The target is the PAZ domain of human Piwi-like protein 2, a module that holds the 3′ end of small RNAs. The site spans a helix, strands and loops, mixing aromatic side chains with charged ones.

Target sequence: CVLDVMHAIYQQNKEHFQDECTKLLVGNIVITRYNNRTYRIDDVDWNKTPKDSFTMSDGKEITFLEYYSKNYGITVKEEDQPLLIHRPSERQDNHGMLLKGEILLLPELSFMTG

Starting nanobody: EVQLVESGGGVVQPGRSLRLSCAASGFTVSDALISWVRQAPGKGLEWIGDIDVSGLTDYNPSLKSLVTISRDDSTNTLYLQMNSLRAEDTAIYYCAKEGGPGPGGGMLWGKGTLVTVSS

Backbone model:
Amino acid sequence: CVLDVMHAIYQQNKEHFQDECTKLLVGNIVITRYNNRTYRIDDVDWNKTPKDSFTMSDGKEITFLEYYSKNYGITVKEEDQPLLIHRPSERQDNHGMLLKGEILLLPELSFMTG
Amino acid sequence: EVQLVESGGGVVQPGRSLRLSCAASGFTVSDALISWVRQAPGKGLEWIGDIDVSGLTDYNPSLKSLVTISRDDSTNTLYLQMNSLRAEDTAIYYCAKEGGPGPGGGMLWGKGTLVTVSS
Repeated sequence: CVLDVMHAIYQQNKEHFQDECTKLLVGNIVITRYNNRTYRIDDVDWNKTPKDSFTMSDGKEITFLEYYSKNYGITVKEEDQPLLIHRPSERQDNHGMLLKGEILLLPELSFMTG
Repeated sequence: EVQLVESGGGVVQPGRSLRLSCAASGFTVSDALISWVRQAPGKGLEWIGDIDVSGLTDYNPSLKSLVTISRDDSTNTLYLQMNSLRAEDTAIYYCAKEGGPGPGGGMLWGKGTLVTVSS
């Protein structure tokens, strides 16, 4: 998984760890096997972890840990990993509401496609 | 194609009960977190509650004593049981599936079913 790649980079270049991860990941496609989706990675959020929360479209606040448990039955093991950012194109939901914001993925649950 | 269709709405008298249905297609209801939300006339969306993949429910604290969410895997359908209905419960009721992690994930919504509580 992407988290294993990040750990390997850290062991080889602690001084430039974040820059090397960004160089490797940004612009590339990852796959999330729990839903068989692909995402282009646009950035890495080094200041967020799965313990952080986001507000769903219906107003409910949920942590990323809770999101994966409730949606997929997945227990996230590395609660301090940074998050991968995907910025979708501007779009509307099926009720015409403008969808704004980022999709945030976990390196632990993401796999490089090439 | 992922699709949700709500039904069971109508005109009901205050104090009565009503059960709404959410029929799902294109996915299995036990494989997703599915929510019930409502929108009263001129108001924003209000989260009612949800049911997770393990079958555990979570509810809006202000509504918890009045509603129950259940799931029937054999018919791929969710239910919202509402009791002691009041005029302020008049709304369009939707079921919704999470569209992805983070604020940009959005939700997939059904077209809704109207509940009117009126004497």

Each chain is numbered sequentially, without an antibody numbering scheme. However plausible they look, all structures and binding effects here are computed, not measured.

The first mutant is G99E+G100D. As long as both swaps are included, the binder is predicted to outbind the start. These CDR3 glycines offer little beyond a backbone hydrogen bond from G99 to target R37. Both new acids form salt bridges with that arginine, and D100 also hydrogen-bonds to target Y39 and rests against I103. Charge pairing probably helps, though neither swap can take sole credit. This becomes the working design.

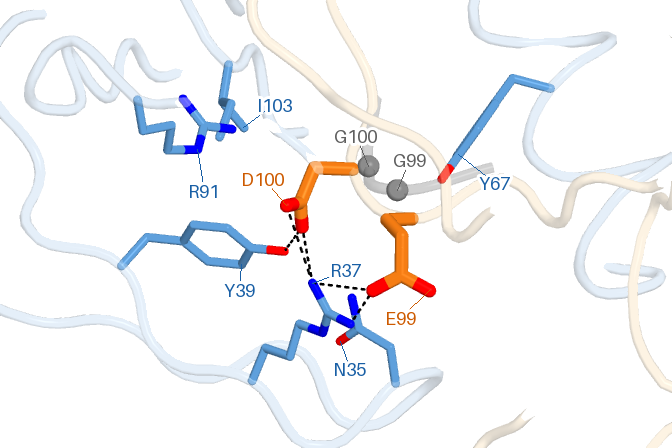
G99E+G100D near target R37, Y39 and I103, with old side chains gray, new ones orange and target residues blue. Only one of the repeated predictions is pictured each time, with dashes for its possible hydrogen bonds; the text follows the consensus of the predictions, so the two can differ.

The sequence containing M107S binds about as tightly as the working design in the model. In CDR3, methionine lies against target S57 and D58, while serine hydrogen-bonds to S57. The trade appears even, and methionine stays.

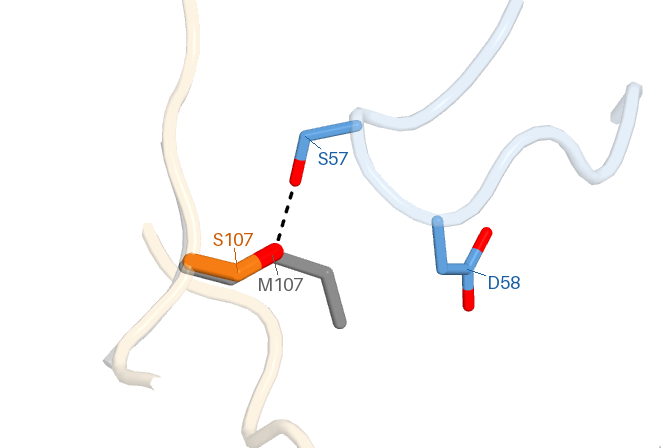
M107S beside target S57 and D58.

For the modelled complex, G104Y is a strongly affinity-reducing change. The backbone of this CDR3 glycine hydrogen-bonds to target R91 and E102. Tyrosine gives up those bonds for one to target T55, suggesting that the loop must shift to accommodate a ring.

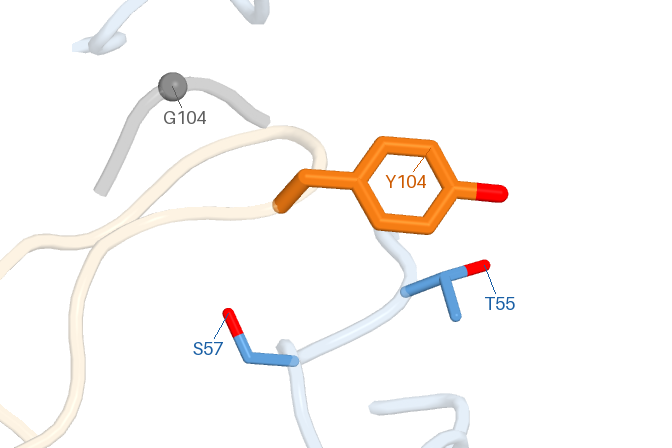
G104Y near target T55 and S57, with the old binder laid onto the new pose.

With V53T, predicted affinity falls. In CDR2, valine nestles against K70 and N71 on the target's helix. Threonine, similarly shaped but polar, keeps the backbone bond to K70 but no longer packs against it, and binder D52 loses its salt bridge to that lysine.

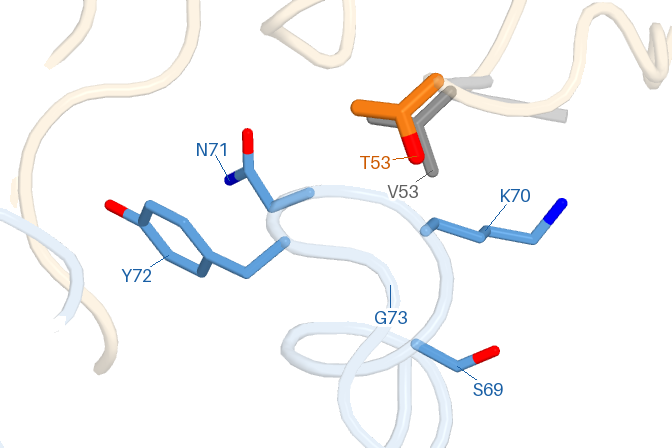
V53T beside target K70 and N71.

With V53Q in place, the binder is expected to track the working design closely. Glutamine keeps the same backbone bond and exchanges packing against target K70 for Y72 and G73. Its longer reach may make up for the loss. Valine stays.

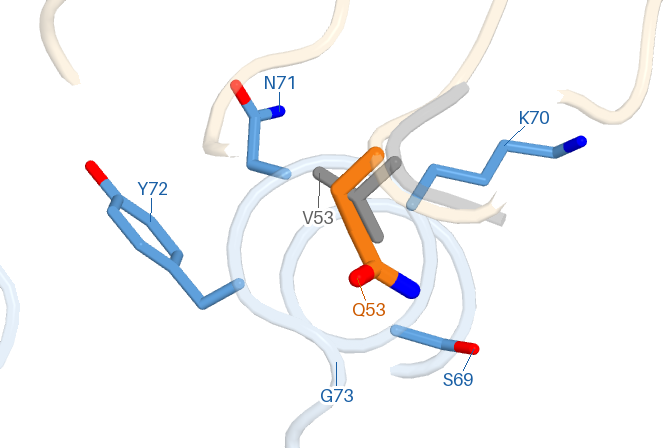
V53Q beside target K70, N71, Y72 and G73.

The sequence containing D58W is predicted to bind far more loosely. Binder D58, in CDR2, forms a salt bridge with target K60, whereas tryptophan leans on target K70. Binder S35 also loses its hydrogen bond to the target's own D58. A bulky neutral ring seems a poor substitute for the charge pair.

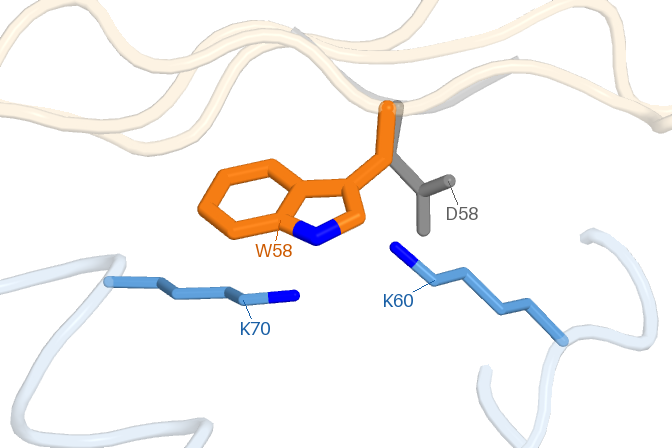
Binder D58W with target K60 and K70.

G104E is computed to reduce affinity sharply. Glutamate keeps the backbone bond to target R91 and reaches K100 and G101, but loses the bond to target E102, just as tyrosine does. Its new contacts apparently cannot replace that backbone pairing.

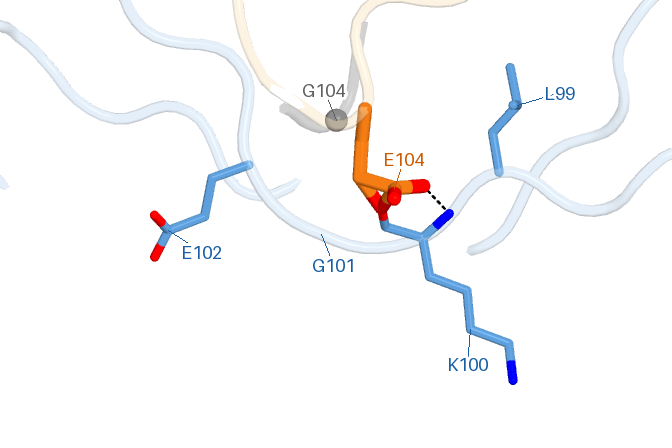
G104E near target K100, G101 and E102.

With V53F+E99G, modelled affinity drops. Phenylalanine touches target S69, K70 and G73 but leaves N71, while glycine at binder position 99 gives up a salt bridge to target R37. Either swap, or both, could be responsible.

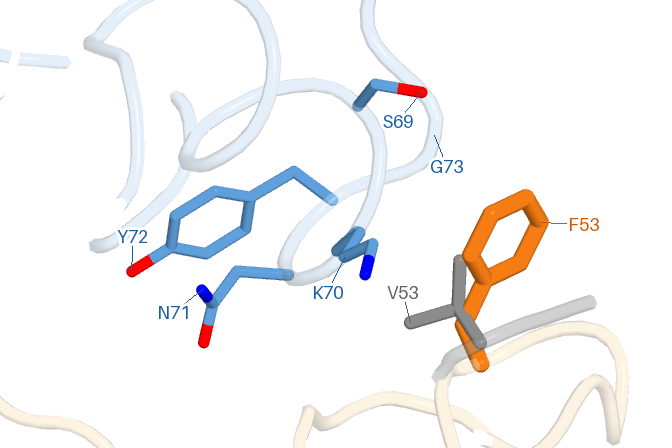
V53F near target S69, K70 and G73.

As long as it carries G104P, the binder is expected to fall far short of the working design. Proline meets target F54, but the backbone bonds to R91 and E102 disappear. It has no amide hydrogen and restricts the backbone, so it probably cannot adopt glycine's shape.

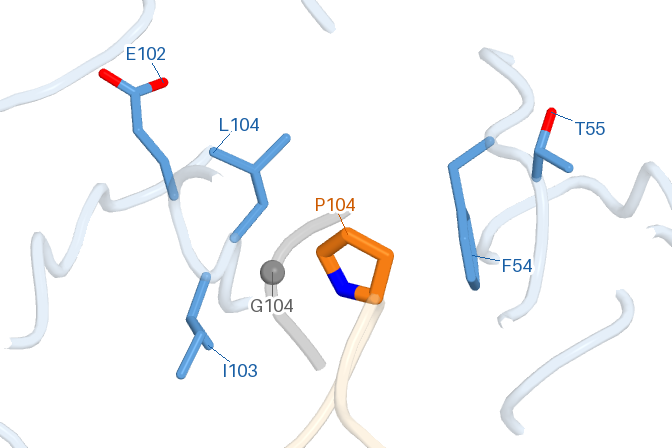
G104P near target F54 and E102, with the old binder laid onto the new pose.

The V53W mutant binds much more loosely in the model. Tryptophan adds a hydrogen bond to the backbone of target S69 and touches G73. However, both it and binder L33 lose their packing against target N71, and the salt bridge from binder D52 to target K70 breaks, as with threonine. The large ring may unsettle its neighbors.

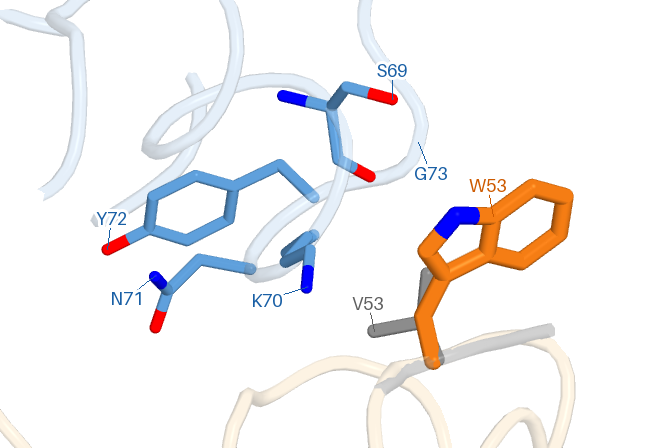
V53W beside target S69, K70, N71 and G73.

For the predicted complex, E98S is a slightly affinity-enhancing change. This CDR3 glutamate sits against target M56, Y67 and N71 without a salt bridge. Serine hydrogen-bonds to Y67, and binder M107 now reaches target M56. A small neutral group may suit this partly hydrophobic spot better than an unpaired charge. The swap joins the working design.

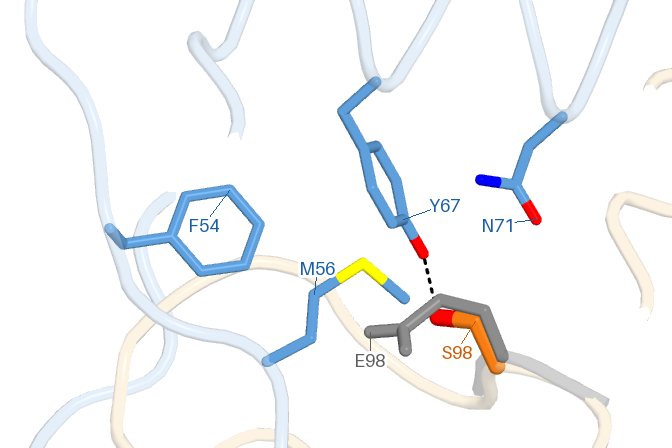
E98S among target M56, Y67 and N71.

With E99L, predicted affinity rises. Leucine forfeits the salt bridge to target R37 and only grazes N35, R37, Y67 and Y72, so its own contacts don't explain the gain. The benefit may be indirect, since binder P101 now meets target Y68 and binder P103 meets target F54, while binder D100 still pairs with the arginine. This swap is carried forward too.

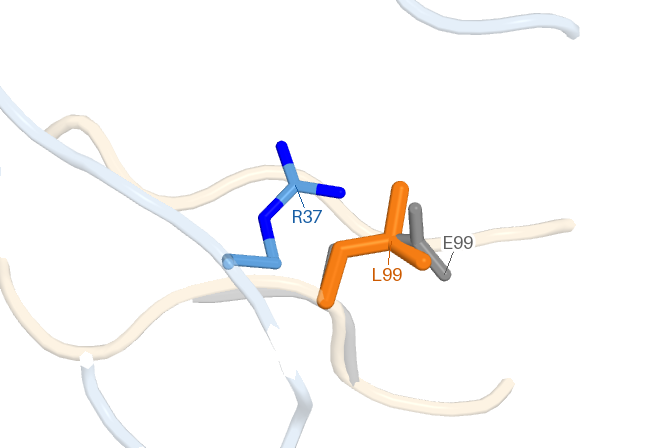
E99L beside target R37.

When V53Q is added to this updated working design, predicted binding again holds about level. Glutamine once more trades valine's packing against target K70 for Y72 and G73, with the backbone bond intact. It is not kept.

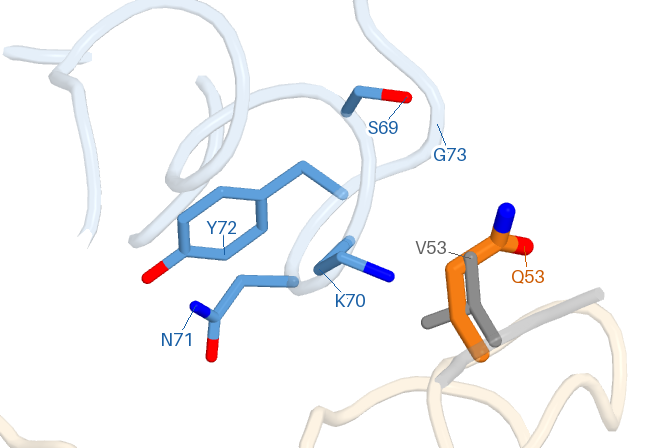
V53Q near target K70, Y72 and G73.

The sequence containing M107G is predicted to bind with essentially unchanged tightness. Glycine sheds methionine's packing against target M56, S57 and D58, though a new salt bridge from binder D100 to target R91 may compensate. Methionine stays.

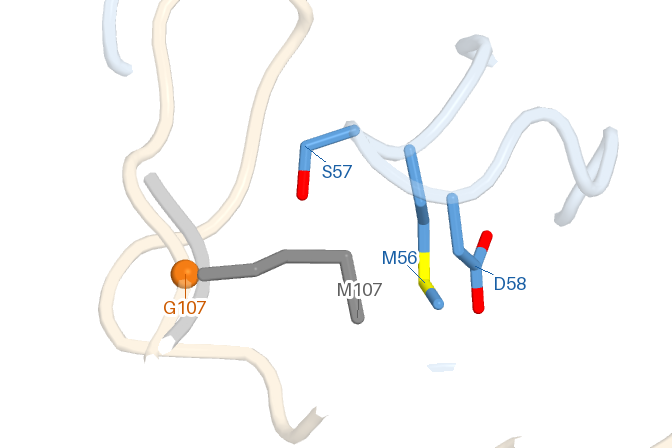
M107G beside target M56, S57 and D58.

In the modelled complex, G102F greatly reduces affinity. This CDR3 glycine only brushes the target, whereas phenylalanine presses against target L99, G101, E102 and I103. Meanwhile, binder D100, D50 and V37 lose their packing against target Y39, K60 and D58, respectively. The ring seems to make room for itself at the expense of other contacts.

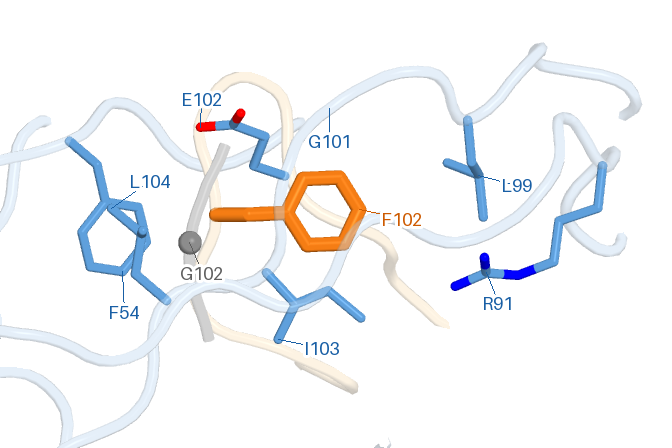
G102F among target L99, G101, E102 and I103.

With M107L, computed affinity falls. Leucine still touches target S57 and D58 but not M56, and binder W109 loses its packing against those same S57 and D58. Since serine and glycine are tolerated here, the likelier problem is that branched leucine disturbs the tryptophan, rather than that methionine is needed.

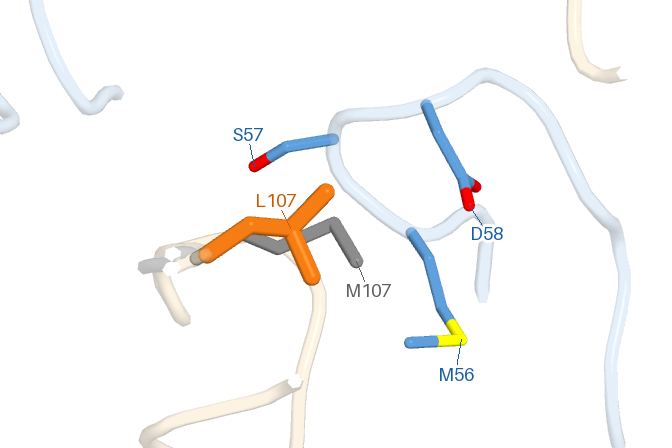
M107L beside target M56, S57 and D58.

The best design overall carries E98S+G99L+G100D relative to the start, and is predicted to bind far better than it.

Final sequence: EVQLVESGGGVVQPGRSLRLSCAASGFTVSDALISWVRQAPGKGLEWIGDIDVSGLTDYNPSLKSLVTISRDDSTNTLYLQMNSLRAEDTAIYYCAKSLDPGPGGGMLWGKGTLVTVSS

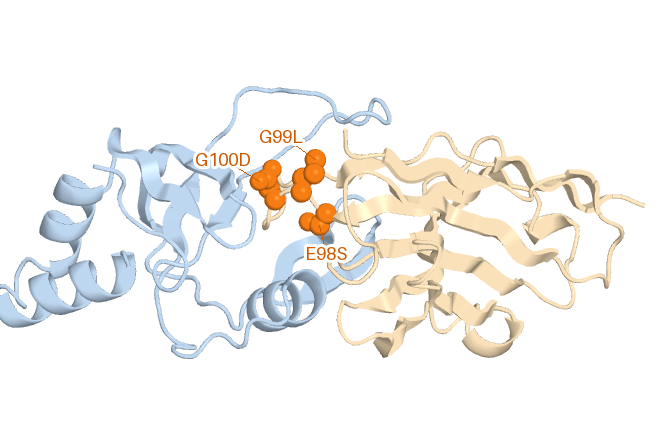
The final complex, with the target pale blue, the binder pale orange and the side chains of E98S+G99L+G100D as orange spheres.

The predictions favor a binder whose CDR3 fits closely against the target's aromatic residues. That means a small hydrogen-bonding side chain at binder position 98 for target Y67, and leucine over glutamate at 99. Aspartate at 100 engages target R37 and Y39, although its contribution is never isolated. Binder P101 and P103 supply hydrophobic packing, and framework W109 lies against the target loops around D58 and N94, but no alternatives are tested at these three positions. In CDR2, the favored designs keep acids facing the target's lysines, with binder D50 and D58 at K60 and binder D52 at K70.

Binder position 53 accepts valine or glutamine, but fares worse with threonine and far worse with tryptophan. Position 107 accepts methionine, serine or glycine, while leucine is disfavored. Above all, the predictions favor keeping the binder's aspartate at 58 and its glycines at 102 and 104, where every replacement tried makes new contacts yet costs a great deal of modelled affinity.